The target is an Arm DNA-binding domain-containing protein from Allomuricauda.

Target sequence: MQKNNRLTINFFTRKHKVQSENLIVYCRITIDGERTDFSINREIKANLWDNNRKRGKGFSSYVISLNKYLDQIYTGLHEAHRLMMAEEKVITPLSIKARFFGEDEGGKTLKQLIAYRNNLCKGIGAEGT

Starting nanobody, numbered sequentially along the chain: QVQLQESGGGLVQPGGSLRLSCAASGSISNIYAVGWYRQAPGKQREPVAISVYIGVTQYAEPVKGRFTISRDNAQNKVYLQMNSLKPEDTAVYYCWLRLYSSIGRSWGQGTQVTVSS

Predicted starting complex, target first:
């Protein structure tokens, strides 16, 4: 049993490169002190971002839509983590991100690939497991 | 079973545009994610663009602002709009999709894009 219960997903903002009132929203996946970030590809005015809640403030349609989008990402990353735990996959911030984006290579581990190769050769009398 | 066919590749001048299409057959209503990879000669396949079921997209850094992934649910097609093409975009482009129910991605056969000065 590893310490994978320490998954943290936070949204944060960075200043736009040009002097702008808009911030760019990012997602950070953290597991056991390792982390990876990806852009949400959304912006929000700096006075509309709540750093304590890690969400937009207010009730404008844009802010409501942004917060729903953030909640969907949060839920999707936790679902990816849950599924990978059940499948006994190697779990890192990068592997959770890959699973969330559908980029994991079918979820096979090295052990699964070795077992597949051995099944192809099982008529040879496999030795040395 | 999902089958994918890419089209829209070809030869184009630097600065030009192409629109790649990927036609999917099968049950598209349960698609989790779609994307594009590319492979230049002598290199590994690399991601280009991804769209996840809720509309979350990601782009490789070299293509940000120039490429756009989109989907037409009525026609069961995935697109990659490629603008401001550069010689380094020359590659075979592969579409892929992943169903909720599948353990892996389905891949197309690829379409060649050549950007020649």
């Amino acid at each position: 049993m590893q310490k994978n219960n320490r998954l943290t997903i936070n949204f944060f903002t960075r200043k736009h490169k040009v002097q702008s009132e808009n911030l760019i929203v990012y997602c950070r996946i953290t597991i056991d002190g390792e982390r990876t970030d990806f852009s949400i590809n959304r912006e929000i005015k700096a006075n509309l971002w709540d750093n304590n809640r890690k969400r937009g403030k207010g009730f404008s349609s844009y802010v409501i839509s942004l917060n729903k989008y953030l909640d969907q990402i949060y839920t999707g990353l936790h679902e990816a983590h849950r599924l990978m735990m059940a499948e006994e996959k190697v779990i890192t911030p990068l592997s959770i991100k890959a699973r969330f984006f559908g980029e994991d290579e079918g979820g096979k581990t090295l052990k699964q690939l070795i077992a597949y190769r051995n099944n192809l050769c099982k008529g040879i009398g496999a030795e040395g497991t | 079973q999902v089958q994918l066919q890419e089209s829209g590749g070809g030869l184009v001048q630097p600065g030009g545009s192409l629109r790649l299409s990927c036609a999917a057959s099968g049950s598209i209503s349960n698609i989790y994610a779609v994307g594009w990879y590319r492979q230049a000669p002598g290199k590994q396949r690399e991601p280009v663009a991804i769209s996840v079921y809720i509309g979350v997209t990601q782009y490789a850094e070299p293509v940000k602002g120039r490429f756009t992934i989109s989907r037409d649910n009525a026609q069961n097609k995935v697109y990659l709009q490629m603008n401001s093409l550069k010689p380094e975009d020359t590659a075979v482009y592969y579409c892929w999709l992943r169903l909720y129910s599948s353990i892996g991605r389905s891949w197309g056969q690829g379409t060649q894009v050549t950007v020649s000065s």

All structures, and all verdicts on whether binding rises, falls or holds, are computed rather than measured.

The first mutant combines I50T, I54P and R98K. In the starting design, our initial reference, I50 lies against target F101 and E103, I54 against Q72 and I73, and R98 touches G102 and forms a salt bridge with D104. The predicted result is a large loss. The complex cannot be modelled reliably, and no single mutation can be blamed.

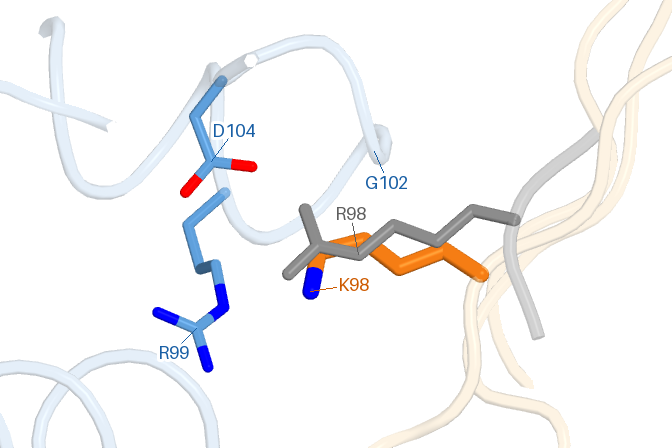
R98K near target R99, G102 and D104, with the old side chain gray, the new one orange and the target blue. These views use one predicted model apiece and draw its polar contacts as dashes; the text counts only contacts that most of the models share.

Next come V56L, I103T and G104R. V56, in CDR2, sits against target Y69, I73, F100 and F101, while binder positions 103 and 104, in CDR3, hardly reach the target. The complex is predicted to bind more tightly, and this mutant becomes the reference. L56 trades I73 for F38 and I40, and both new CDR3 residues only graze E105. The longer leucine may fill the hydrophobic patch better, but its contribution is not isolated.

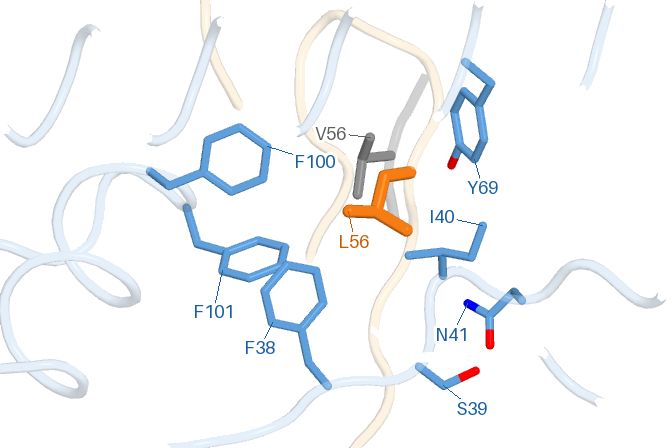
V56L among target F38, I40, Y69, F100 and F101.

Y32L changes a CDR1 tyrosine that rests on target F100 and G102 and hydrogen-bonds to the F100 backbone. The binder is predicted to hold on far more loosely than the reference. Leucine keeps only the G102 contact, suggesting that the ring, the hydroxyl or both are needed to engage F100.

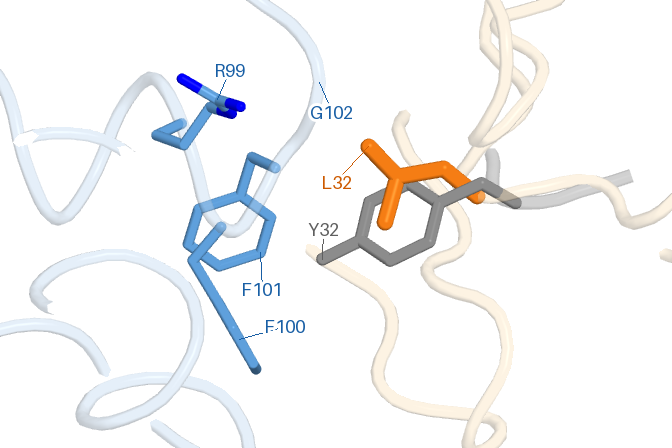
Y32L beside target F100 and G102.

R98K is now tried alone. Binder R98 pairs with target D104 and hydrogen-bonds to the G102 backbone, close to the like-charged R99. The computed result is parity, so the reference stays. Lysine keeps the salt bridge and touches G102 without the hydrogen bond. Positive charge seems sufficient here, which points to I50T or I54P as the likelier trouble in the first mutant.

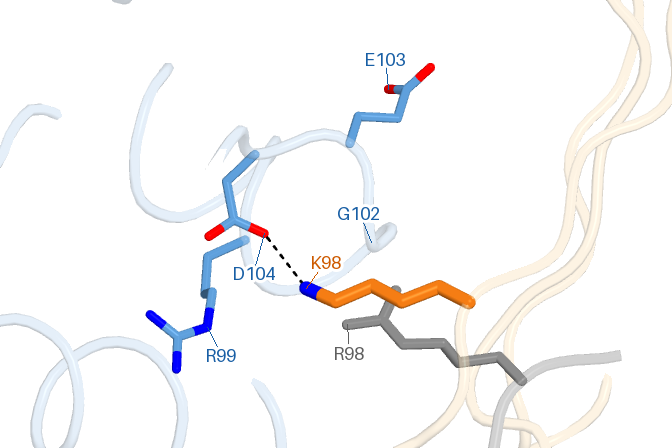
R98K near target R99, G102 and D104.

R105K makes the same exchange further along CDR3, where arginine lies along target E103 and E105 and holds E105 by a salt bridge and a backbone hydrogen bond. This complex is predicted to bind less tightly than the reference. Lysine moves the salt bridge to E103, and binder W96 loses its contact with that residue. Arginine's broad, flat tip probably fits these glutamates in a way that charge alone cannot reproduce.

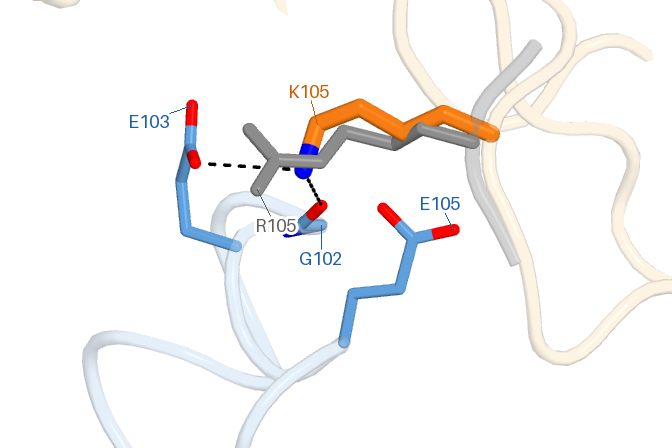
R105K with target G102, E103 and E105.

Y32E replaces the tyrosine that contacts target F100 and G102 with an acid. The modelled grip is far looser, and no dependable binding arrangement emerges. Like leucine, glutamate lacks the ring, and it also brings negative charge toward an already acidic target loop.

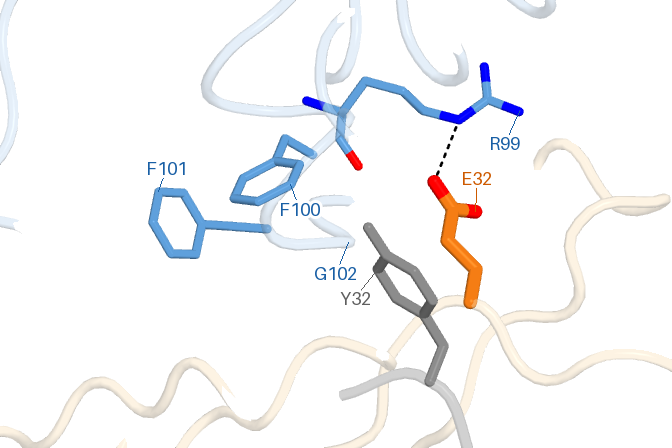
Y32E beside target F100 and G102.

A33V, I50P and Y53W come together. A33 brushes target F101, I50 contacts F101 and E103, and Y53 lightly touches Q72, G76 and F100. The prediction is a loss relative to the reference. P50 keeps its partners and W53 settles against Q72, but binder Y32 and R98 lose interactions with G102, and framework Y37 loses its hydrogen bond to E103. The fit around that loop appears disturbed, though by which mutation is unclear.

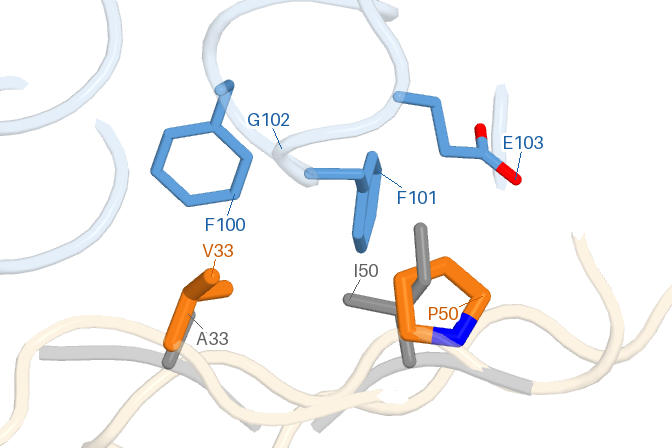
I50P and A33V near target F101 and E103, with the old binder overlaid on the new pose.

Another mutant carries I50R, L56F and R105H. I50 touches target F101 and E103, L56 occupies the hydrophobic patch, and R105 pairs with E105. The complex is expected to bind far less tightly and has no trustworthy model. A buried charge at 50, crowding at 56 or the loss of a full charge at 105 could each contribute.

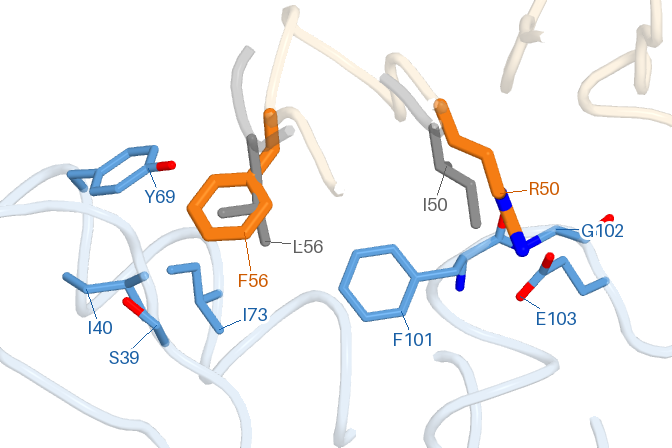
L56F and I50R near target I40, Y69, F101 and E103, with the mutant overlaid on the reference pose.

R105S shortens the binder side chain that spans target E103 and E105. The predicted hold is far looser than the reference's. Serine hydrogen-bonds to E105 but cannot make the salt bridge, and binder Y37 and W96 both let go of E103. Serine fares worse than lysine, so charge and reach probably both count.

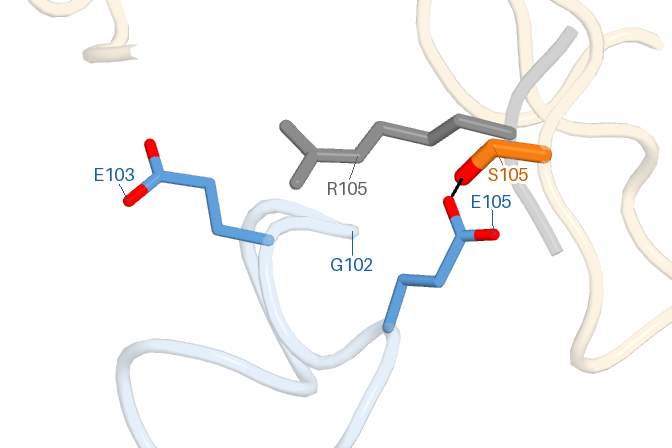
R105S with target G102, E103 and E105.

V52N puts a polar amide in place of a CDR2 valine that touches target F101. The computed result is a gain, making this the reference. Asparagine keeps that contact and adds a hydrogen bond to the F100 backbone, while binder Y53 settles against F100. The likely lesson is that even an aromatic patch offers backbone groups for a small polar side chain to satisfy.

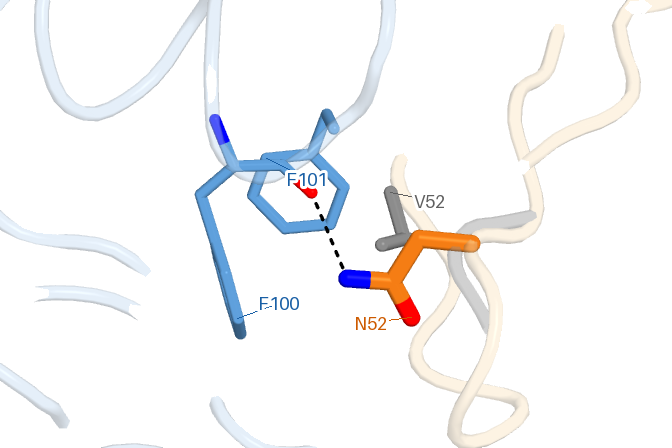
V52N beside target F100 and F101, with the old binder overlaid on the new pose.

N52F, G55A and Q58R all alter CDR2. N52 bonds to the target F100 backbone, G55 grazes Y69, and Q58 touches F38 and F101 while bonding to the S39 backbone. Predicted binding is far weaker, with no reliable placement of the binder. Phenylalanine cannot make the N52 hydrogen bond and may be too bulky, but the three effects cannot be separated.

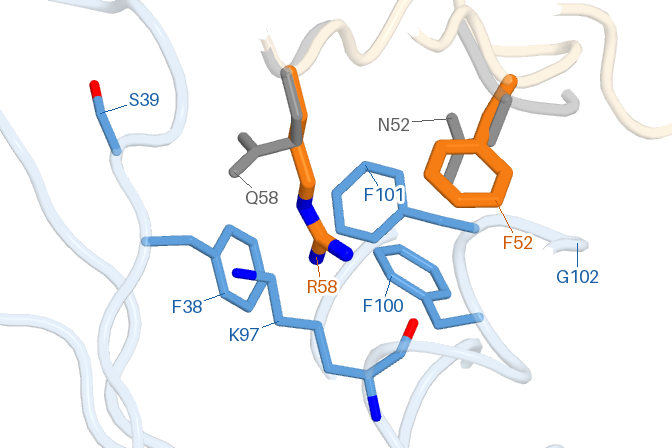
Q58R and N52F near target F38, S39, F100 and F101, with the mutant overlaid on the reference pose.

T103D changes a binder residue that only skims target E105 and G106. The modelled hold is about as tight as before, and the reference is retained. D103 makes a backbone-to-backbone hydrogen bond with G106, without evident benefit. This side chain probably lies too far toward the edge to matter much.

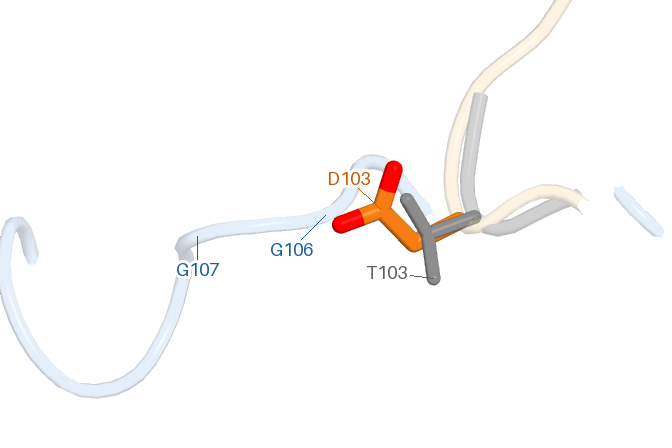
T103D near target G106 and G107.

G55S adds a side chain to a CDR2 glycine in faint contact with target Y69. The prediction is a gain, and this mutant becomes the reference. Serine itself still hardly touches Y69, but neighbouring I54 gains a backbone hydrogen bond to it. The benefit may be indirect, with serine favouring a useful loop shape.

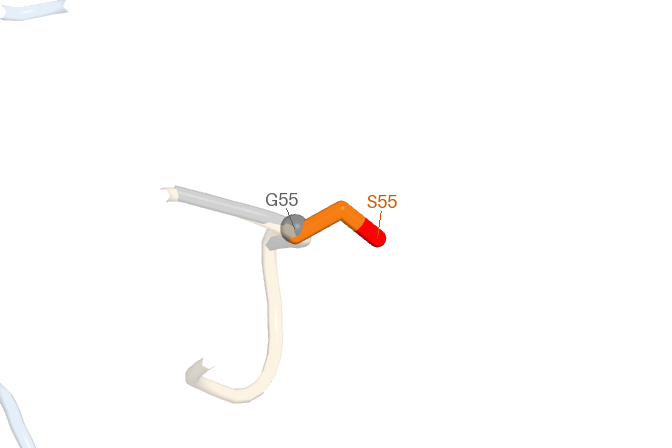
G55S, with no target residue close enough to be drawn.

Y53Q replaces the binder ring resting on target F100. The complex is predicted to bind far less tightly than the reference. Glutamine still touches F100, but binder I54 loses Y69, and the Y32 hydrogen bond shifts from the F100 backbone to that of R99. The tyrosine seems to help position its neighbours.

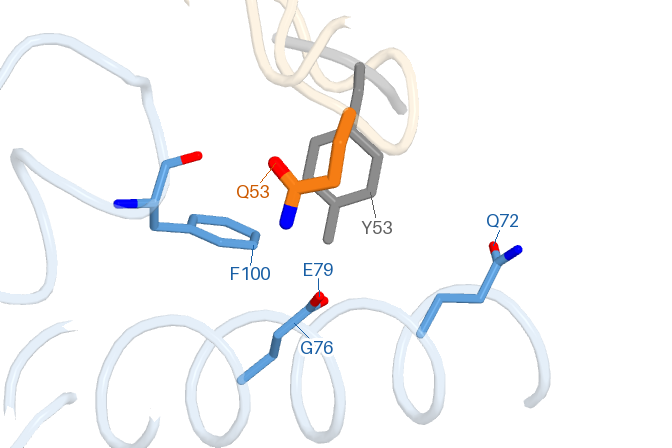
Y53Q near target Q72, G76 and F100.

I54P, S55A and T103V follow. I54 lies against target Y69, Q72 and I73 and bonds to Y69 through its backbone, whereas S55 and T103 are peripheral. The computed hold is far looser. P54 touches F100 in place of Y69, and binder Y53, L56 and T57 each lose an interaction. Proline, which has no backbone NH and restricts the loop, is a plausible cause, although it is never tested alone.

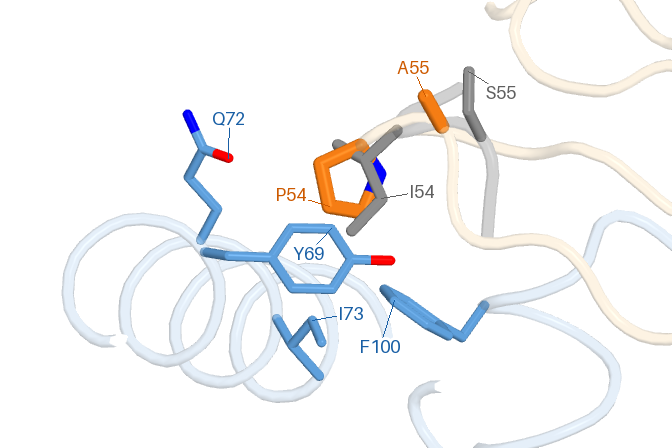
I54P and S55A near target Y69, Q72, I73 and F100.

Y53D puts a short acid where the binder's tyrosine meets target F100. The predicted result is a large loss relative to the reference. Aspartate makes no lasting contact with the target. Together with Y53Q, this suggests that smaller polar side chains cannot stand in for the ring.

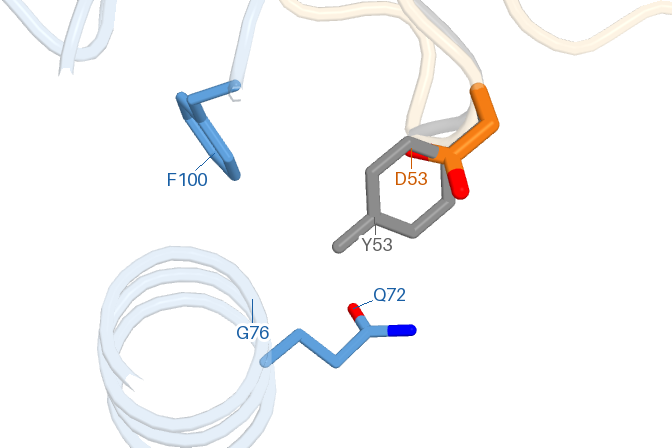
Y53D near target Q72, G76 and F100.

N52L swaps the binder amide that touches target F101 and bonds to the F100 backbone for a hydrocarbon of similar size. Predicted binding is far weaker, and the complex cannot be placed with confidence. Losing the hydrogen bond is probably only part of the reason, since valine also lacks it and is tolerated. Leucine reaches further than valine and may not fit.

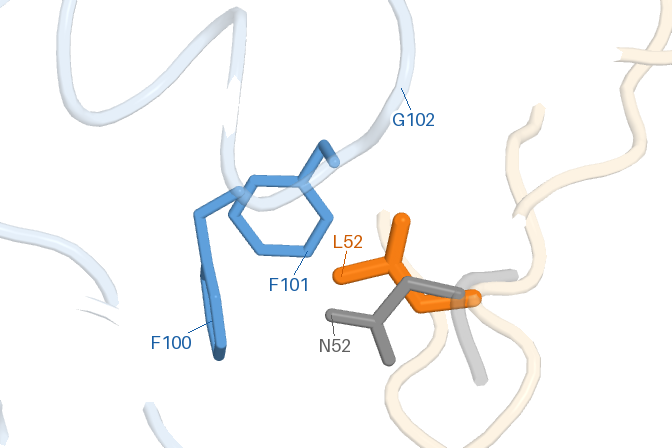
N52L near target F100, F101 and G102, with the mutant overlaid on the reference pose.

The best design overall carries V52N, G55S, V56L, I103T and G104R. It has a confidently modelled interface and is predicted to bind far better than the start.

Final sequence: QVQLQESGGGLVQPGGSLRLSCAASGSISNIYAVGWYRQAPGKQREPVAISNYISLTQYAEPVKGRFTISRDNAQNKVYLQMNSLKPEDTAVYYCWLRLYSSTRRSWGQGTQVTVSS

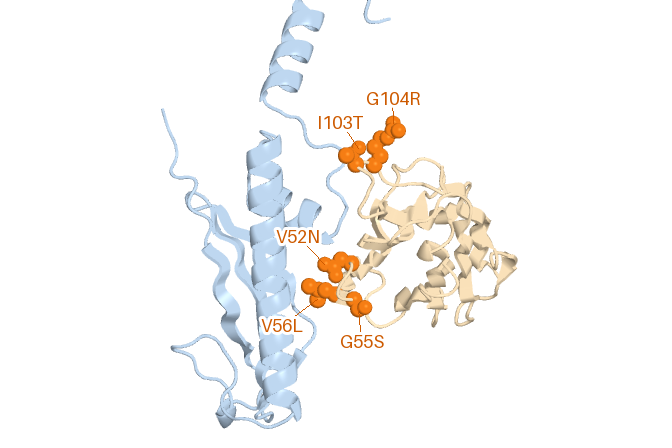
The final complex, with the target pale blue, the binder pale orange and the side chains that differ from the start as orange spheres.

The predictions favor a binder that surrounds target F100 and F101. That means tyrosines at binder positions 32 and 53, and a compact asparagine at 52 bonding to the F100 backbone. In the best design, aliphatic I50, I54 and L56 cover F101 and the adjoining surface from F38 and I40 to Y69 and I73. Serine is favored over glycine at 55, while T57 and Q58 hydrogen-bond to target N41 and S39.

The target's acidic stretch from E103 to E105 calls for positive charge: arginine or lysine at binder 98, and preferably arginine at 105. Binder 103 appears tolerant. The predictions argue against removing the ring at 32 or 53, placing larger hydrophobic residues at 52, or shortening 105. Proline at 50 or 54 also looks unwise, though that evidence comes only from combined mutations.